Mutations in a minibinder against a DUF2203 family protein

The target was a DUF2203 family protein from Gemmatimonadota.

Target sequence: MTATRTDRLFGQEEASATLPLVRQVVADIQRDNQALEIVLPRLKEARIRSREPGAGVPELEQLRHEVAEITTRFEAYLDELARVGCVYRGTTGNVDFRSEEGGRPVFLCWSPDEPTVTWSHPIGLACRFRSPIETHVVLPVGGL

Starting binder sequence: SEEDQRILDALVAVLRFMREYGVPLEDLVRLLKLFVRMGGLTEGQRREVERMIAELERMVEEQRRAREQ

The two are predicted to dock like this:
């Protein structure tokens, strides 16, 4: 059964071509991260209030439902990125695409404020250790 | 490895914190699985987090069985 496309290798232009879709998914992820940051403190407060005698529980259940729905959407977002073949890095907000440079495995790295994919970093290092993508030019025979 | 233990201890603290907020155990399992899917873990860290997931899933099942008794 085909589960994901995370084993796909990308060239720079191929990765950049996914960005109309990928940018929208990342924006959705970031919006729902903000929603979760708002909901969790309210959930804690609602749980505390629900311990009082005579307290109703509708607010607690509504907030739990909201967390469950956000979680379901995160699953769908990550599924969509996996179908593209890329990975969202939650701590940095960047997206990595598997690639190769000179036969060595690398990630091509993109942050949402960038118009195209122009950076790479070694597998095993975080995006902050990135450098410009090395472009291999096929030289004309006998010429340069 | 032992260097990885500090990262895993921080993850446990975050999960305990979210549980204290009232997030049901089942939803914590789902969120932890999403964390694994986002990658960036060493193989050793991934194995440890997957072990944590399995333990939490056993706890969910135990809670379910206890309600049925």
């Amino acid at each position: 059964m085909t589960a994901t496309r995370t084993d796909r290798l990308f060239g720079q232009e191929e990765a950049s071509a996914t960005l109309p879709l990928v940018r929208q998914v990342v924006a959705d992820i970031q919006r729902d991260n903000q929603a979760l940051e708002i909901v969790l403190p309210r959930l804690k407060e609602a749980r505390i209030r629900s311990r009082e005698p005579g307290a109703g529980v509708p607010e607690l259940e509504q907030l739990r439902h909201e967390v469950a729905e956000i979680t379901t959407r995160f699953e769908a977002y990550l599924d969509e990125l996996a179908r593209v073949g890329c990975v969202y890095r939650g701590t940095t907000g960047n997206v990595d695409f598997r690639s190769e440079e000179g036969g060595r495995p690398v990630f091509l790295c993109w942050s949402p404020d960038e118009p195209t994919v122009t950076w790479s970093h070694p597998i095993g290092l975080a995006c902050r250790f990135r450098s410009p993508i090395e472009t291999h030019v096929v030289l004309p025979v006998g010429g340069l | 490895s032992e260097e990885d233990q500090r990262i895993l201890d921080a993850l446990v603290a975050v999960l305990r914190f979210m549980r204290e907020y009232g997030v049901p155990l089942e939803d914590l399992v789902r969120l932890l699985k999403l964390f694994v899917r986002m990658g960036g873990l060493t193989e050793g860290q991934r194995r440890e987090v997957e072990r944590m997931i399995a333990e939490l899933e056993r706890m969910v099942e135990e809670q379910r069985r206890a309600r049925e008794q």

All complexes were modelled, and all binding outcomes were predicted from those models rather than measured.

(1) The binder mutations Pro24→Leu and Leu34→Val weakened predicted affinity for the target and were not kept. In the starting design, loop residue Pro24 lay against target Arg64, while Leu34 in helix 2 covered target Phe74, Glu75 and Leu78. The variant could not be placed reliably. Valine, shorter and less suited to a helix, may have covered this largely hydrophobic patch poorly, although either mutation could have been responsible.

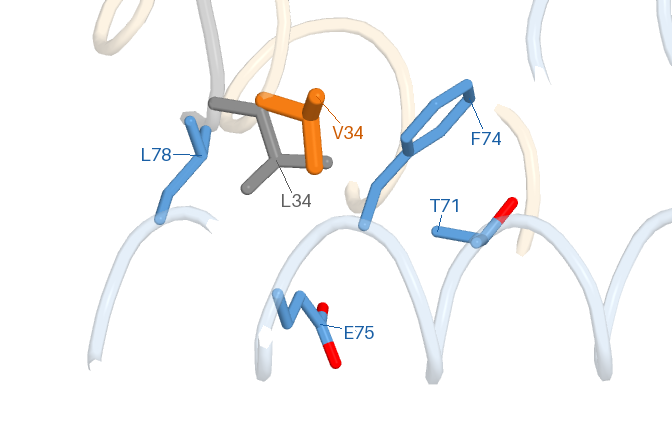
Leu34→Val with target Thr71, Phe74, Glu75 and Leu78, showing the old side chain in gray, the new one in orange and target residues in blue. Dashes in these pictures mark polar contacts in a single prediction; a bond that most other predictions lack is treated as absent in the text.

(2) With Phe17→Gln, predicted binding improved over the starting design, and the mutation was carried forward. Neither side chain at this helix 1 position made a lasting contact with the target, so the contacts did not explain the gain.

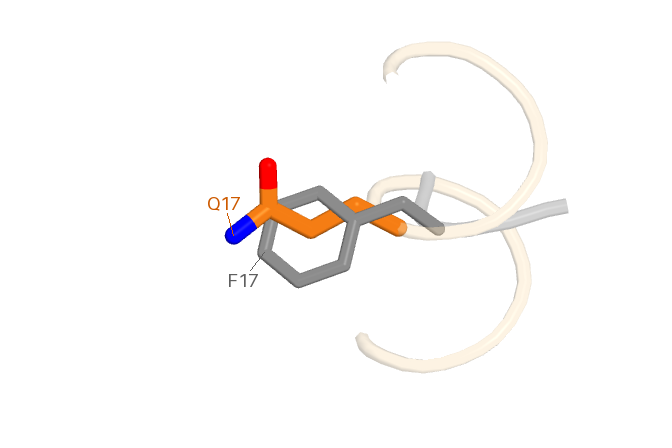
Phe17→Gln, with no target residue near enough to be drawn.

(3) Computed affinity following Arg19→Trp and Leu34→Tyr turned out far lower, and the pair was discarded. Arg19 in helix 1 had formed a backbone hydrogen bond with target Arg47, and Leu34 had rested on the patch around target Phe74. Both replacements introduced bulky rings, but without a dependable model of the complex, the loss could not be assigned to either.

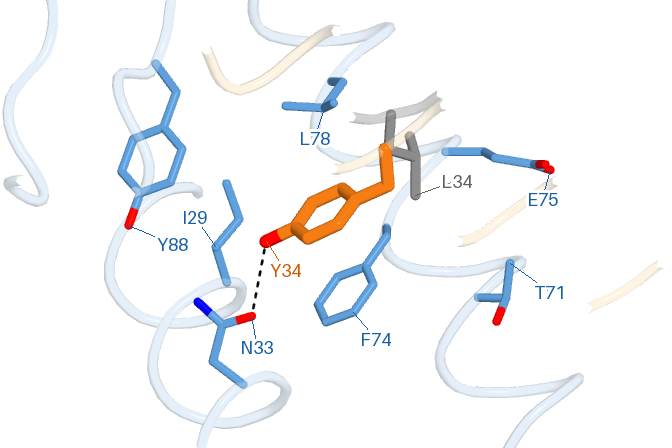
Leu34→Tyr among target residues including Ile29, Asn33, Phe74 and Leu78.

(4) Against the best design so far, the variant with Asp27→Glu and Met38→Ile lost heavily on predicted affinity and was dropped. In helix 2, Asp27 had touched target Ala68, while Met38 had met target Tyr88 and Gly90 and made a backbone hydrogen bond with target Arg89. The new binding geometry was uncertain. A longer acid or a branch close to the backbone might have fitted poorly.

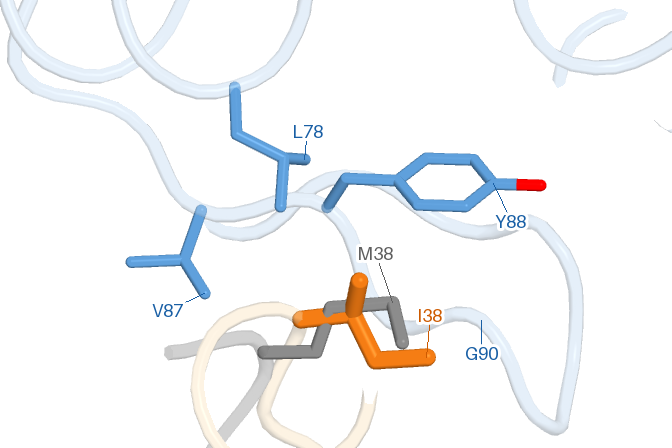
Met38→Ile with target Leu78, Val87, Tyr88 and Gly90.

(5) Modelling estimated that Glu3→Tyr and Arg37→Met greatly diminished binding, so neither was retained. Glu3 in helix 1 had formed a salt bridge with target Arg128, and Arg37 in helix 2 another with target Asp79. Tyr3 touched target Arg128 and Met37 preserved a contact with target Leu78, but neutral packing apparently could not replace the charge pairs.

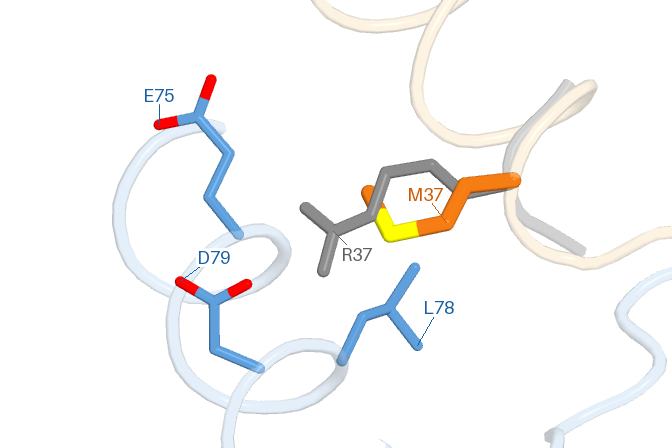
Arg37→Met with target Glu75, Leu78 and Asp79.

(6) With Leu31→Pro and Leu34→Val, the modelled hold on the target was far looser than that of the best design so far, and the variant was rejected. These helix 2 leucines had contacted target Thr71 and the patch around target Phe74, respectively. No trustworthy arrangement emerged. Proline lacks the amide hydrogen needed within a helix and may have distorted it, though its effect was not tested alone.

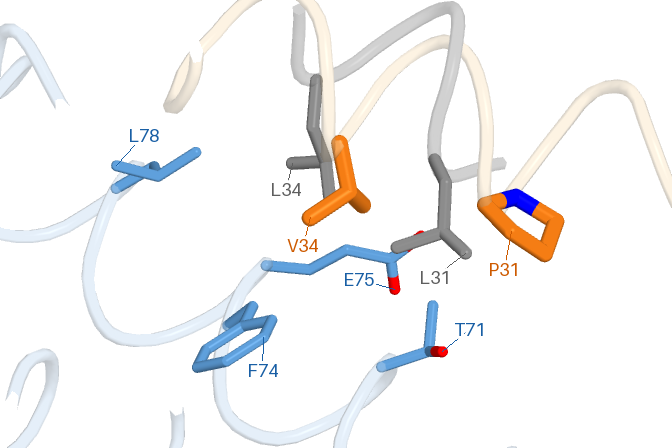
Leu31→Pro and Leu34→Val with target Thr71, Phe74, Glu75 and Leu78.

(7) Tyr21→Asp and Gly40→Asp improved predicted affinity, and both were adopted. In helix 1, Asp21 gave up the tyrosine's contact with target Leu40 but kept the packing and backbone hydrogen bond with target Lys44. Loop residue Asp40 settled against target Arg89, which glycine had only grazed. Binder Val23 also reached target Val67, and binder Gly39 gained a backbone hydrogen bond with target Arg89. Each acid lay beside a basic target residue, suggesting a benefit from complementary charge.

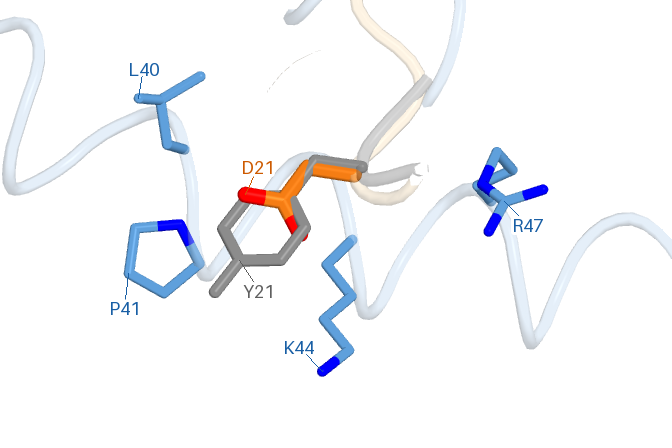
Tyr21→Asp with target Leu40, Pro41, Lys44 and Arg47.

(8) With Glu3→Phe, Glu20→Ser and Gly22→Ala, predicted binding deteriorated sharply, and none was kept. The binder shifted, and position 3 exchanged its salt bridge with target Arg128 for contacts with target Asn33 and Gln34. Position 20 in helix 1 and position 22 in the following loop lost backbone hydrogen bonds with target Arg47 and Arg64, respectively, while binder Met18 left target Leu40. A new salt bridge between binder Asp21 and target Arg47 evidently did not compensate.

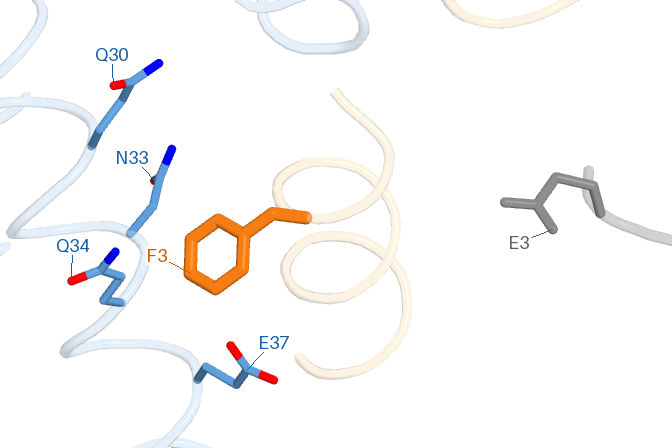
Glu3→Phe with target Gln30, Asn33, Gln34 and Glu37, with the old binder superimposed on the new pose.

(9) Expected affinity following Val23→Leu was lower, so valine stayed. Both residues at this loop position contacted target Leu43 and Val67. Elsewhere, binder Asp21 and Gly39 lost their backbone hydrogen bonds with target Lys44 and Arg89, and binder Asp27 parted from target Ala68. The larger leucine may have wedged the surfaces apart.

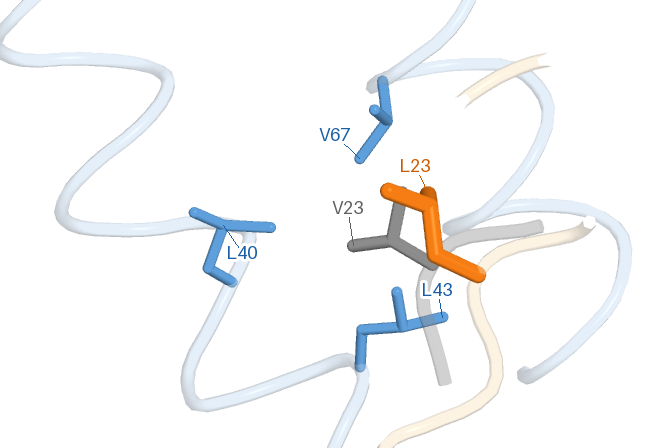
Val23→Leu with target Leu40, Leu43 and Val67.

(10) The variant combining Val14→Gln, Asp27→Ala and Leu34→Tyr won on predicted affinity and became the best design so far. Gln14 in helix 1 brushed target Leu40, whereas valine had had no steady partner. Ala27 added target Thr71 to the contact with target Ala68, and Tyr34 kept target Phe74 and Leu78 while releasing Glu75. Binder Gln17 reached target Lys44, and binder Asp21 traded its hydrogen bond there for contacts with target Leu43 and Arg64, the latter previously held by binder Gly22 and Pro24. No single mutation could be credited, but tyrosine at position 34, also present in variant 3, was acceptable in this setting.

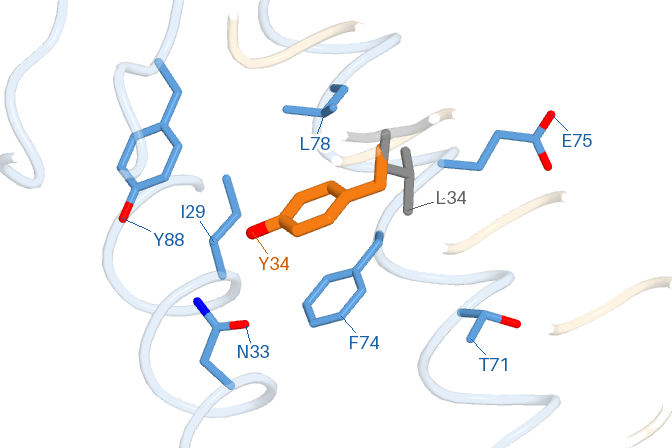
Leu34→Tyr among target residues including Ile29, Asn33, Phe74, Leu78 and Tyr88.

(11) Ala27→Thr and Arg37→Phe were estimated to diminish binding greatly and were set aside. Ala27 had fitted against target Ala68 and Thr71, while Arg37 had paired with target Asp79 and hydrogen-bonded to the backbone of target Leu78. The variant's placement was unreliable, but phenylalanine could supply neither polar side-chain interaction, and threonine may have crowded its site.

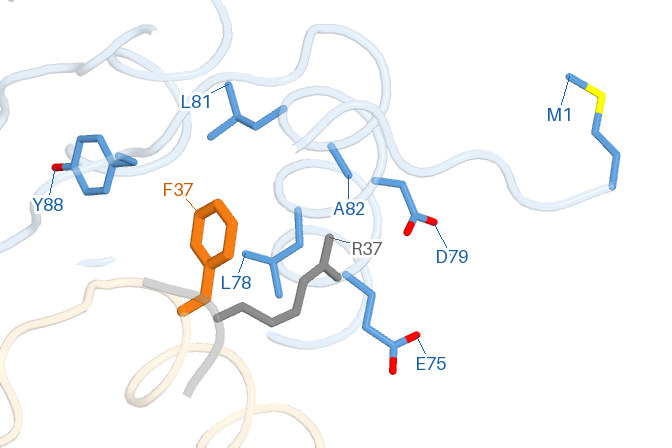
Arg37→Phe among target residues including Glu75, Leu78, Asp79 and Ala82.

(12) With Met18→Arg and Arg37→Leu, the predicted hold was far looser, and the best design so far stood. Arg18 in helix 1 still touched target Leu40, but brought a charge to a nonpolar contact. Leu37 stayed against target Leu78 without the hydrogen bond or the salt bridge to target Asp79. Every removal of Arg37 had accompanied a large loss, implicating its polar interactions, though always alongside another mutation.

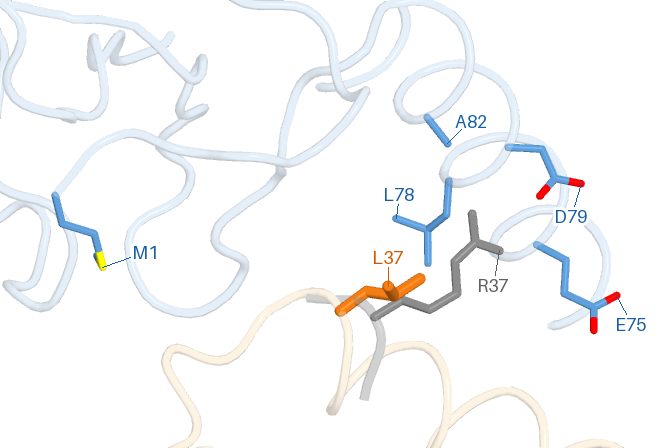
Arg37→Leu with target Met1, Glu75, Leu78, Asp79 and Ala82.

(13) Arg30→Val weakened predicted affinity severely and was not adopted. Arg30 in helix 2 had hydrogen-bonded to target Thr71 and Thr72, whereas valine merely leaned on target Thr71 and Glu75. The binder moved, and its Gln17, Met18 and Asp21 lost contacts with target Lys44, Leu40 and Leu43, respectively. The arginine's hydrogen bonds probably helped to position the binder.

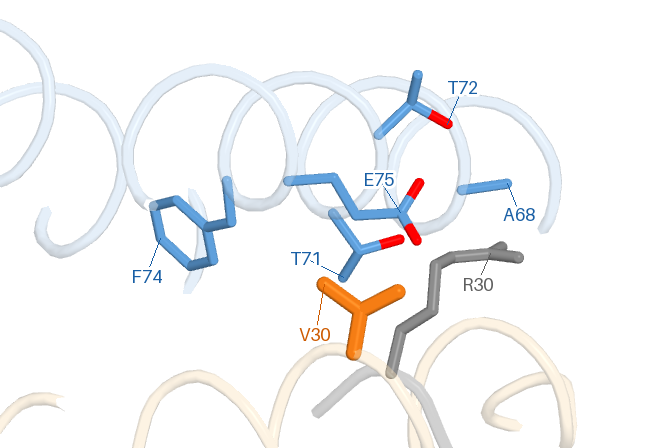
Arg30→Val with target Ala68, Thr71, Thr72, Phe74 and Glu75.

(14) With Tyr34→Phe and Met38→Arg, predicted binding held roughly steady, and the best design so far was unchanged. Phe34 remained on target Phe74 and Leu78 and added target Ile29, while Arg38 met target Tyr88 and Gly90 as methionine had. An aromatic ring and a flexible chain seemed to preserve the packing, although opposing effects could have cancelled.

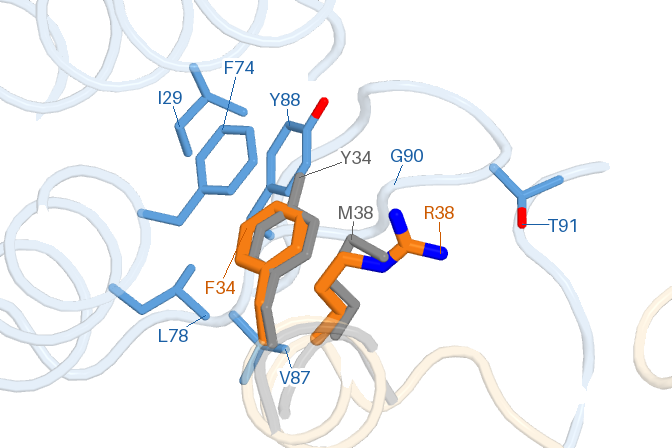
Tyr34→Phe and Met38→Arg among target residues including Ile29, Phe74, Leu78, Tyr88 and Gly90.

(15) Computed affinity following Glu20→Thr and Arg30→Lys turned out lower, and both were discarded. Thr20 made a backbone hydrogen bond with target Arg47, which Glu20 had only skimmed. Lys30 kept the hydrogen bond to target Thr72 but not that to Thr71, and binder Gln17 and Asp21 lost contacts. Lysine's single amine may have been unable to bridge both threonines as arginine's broader guanidinium group did.

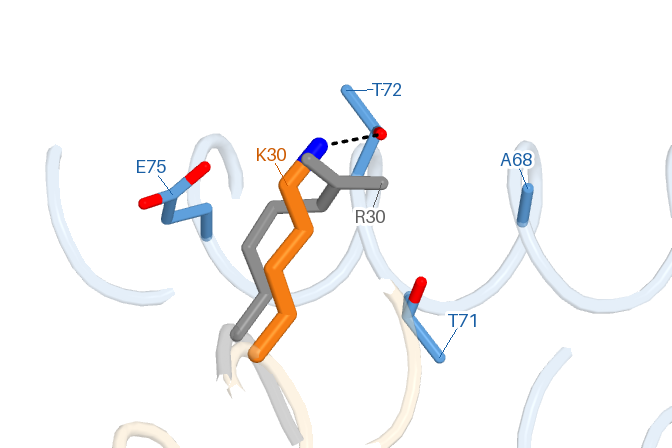
Arg30→Lys with target Ala68, Thr71, Thr72 and Glu75.

(16) Against the best design so far, the variant with Glu20→Met and Arg30→Gly lost on predicted affinity and was dropped. Met20 made only glancing contact with target Arg47 and Arg51, and Gly30 scarcely reached target Thr71. Losing the hydrogen bonds to both target threonines plausibly contributed, but the contacts did not establish why this variant suffered less than the one with Val30.

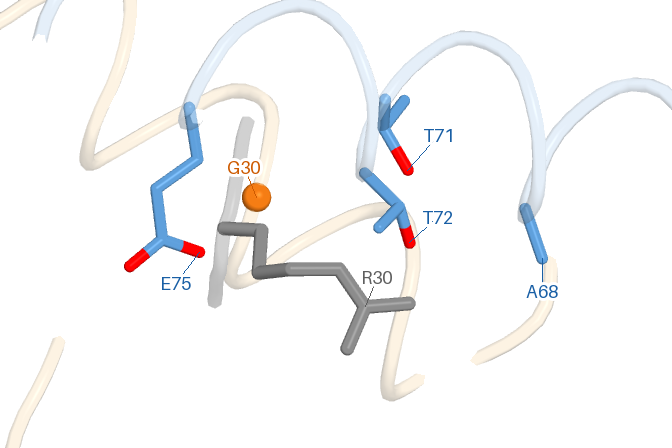
Arg30→Gly with target Ala68, Thr71, Thr72 and Glu75.

(17) Modelling estimated that Lys33→Arg and Met38→Ala boosted binding, and both were carried forward. Position 33 in helix 2 had no consistent target contact before or after. Ala38 kept methionine's contact with target Tyr88, added target Leu78 and formed a hydrogen bond between its backbone and that of target Gly90. Binder Tyr34 also gained a hydrogen bond to target Asn33. The smaller alanine may have allowed a closer approach, although Arg33 could have contributed indirectly.

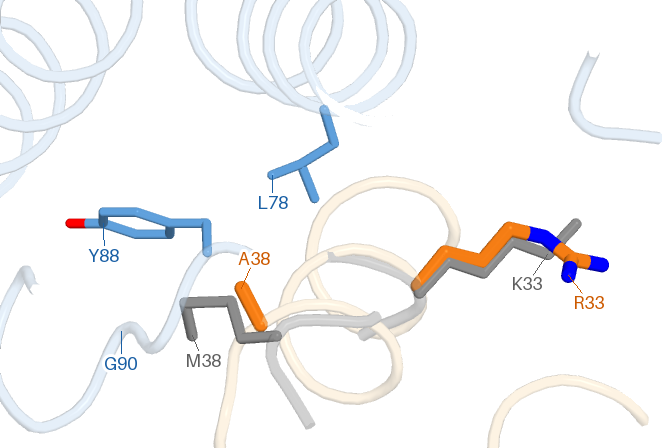
Lys33→Arg and Met38→Ala with target Leu78, Tyr88 and Gly90.

(18) With Glu20→Ser and Ala27→Gly, the modelled hold was looser, and neither was retained. In the best design so far, Glu20 formed a salt bridge with target Arg47. Serine offered only a backbone hydrogen bond, and binder Asp21 lost its own salt bridge to that arginine. Gly27 left target Ala68 and hardly met target Thr71. Reduced charge pairing, lost packing and glycine's flexibility could each have played a part.

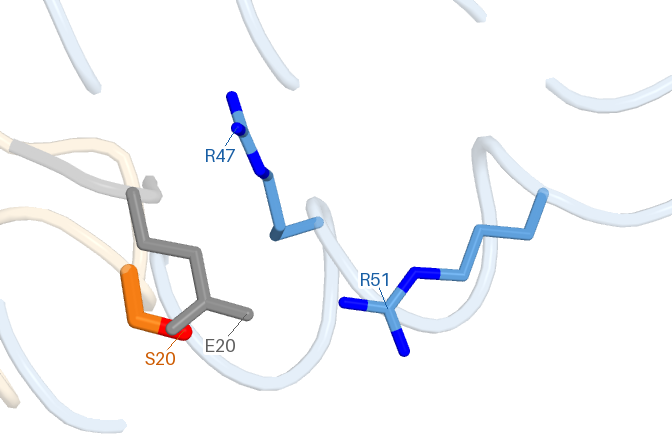
Glu20→Ser with target Arg47 and Arg51.

The best design overall was variant 17, which had a confidently modelled interface and was predicted to bind far better than the starting design. It carried Val14→Gln, Phe17→Gln, Tyr21→Asp, Asp27→Ala, Lys33→Arg, Leu34→Tyr, Met38→Ala and Gly40→Asp.

Final binder sequence: SEEDQRILDALVAQLRQMREDGVPLEALVRLLRYFVRAGDLTEGQRREVERMIAELERMVEEQRRAREQ

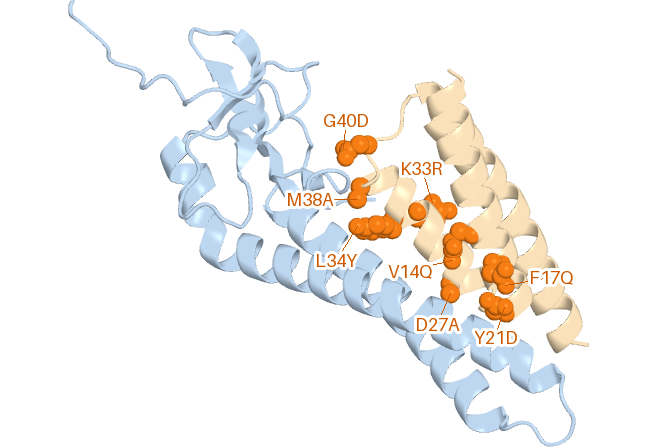
The final complex, with the target in pale blue, the binder in pale orange and side chains that differ from the start as orange spheres.

The predictions favored a binder whose helix 2 combined nonpolar packing with polar anchors. The anchors were Arg30, bonded to target Thr71 and Thr72, and Arg37, paired with target Asp79. Between them, an aromatic residue at position 34 suited target Ile29, Phe74 and Leu78, with binder Leu31 also against target Phe74. Compact nonpolar side chains were favored at position 23 against target Val67, position 27 against target Ala68 and Thr71, and position 38 against target Leu78 and Tyr88. Binder Met18 covered target Leu40, while acids at positions 20, 21 and 40 complemented the basic target residues Lys44, Arg47 and Arg89.

The predictions disfavored replacing either anchoring arginine, enlarging Val23, removing Glu3 or Glu20, and placing proline or glycine within helix 2. Of these, only the changes at positions 23 and 30 were tested alone, so the other preferences rested on combined mutations and were less certain.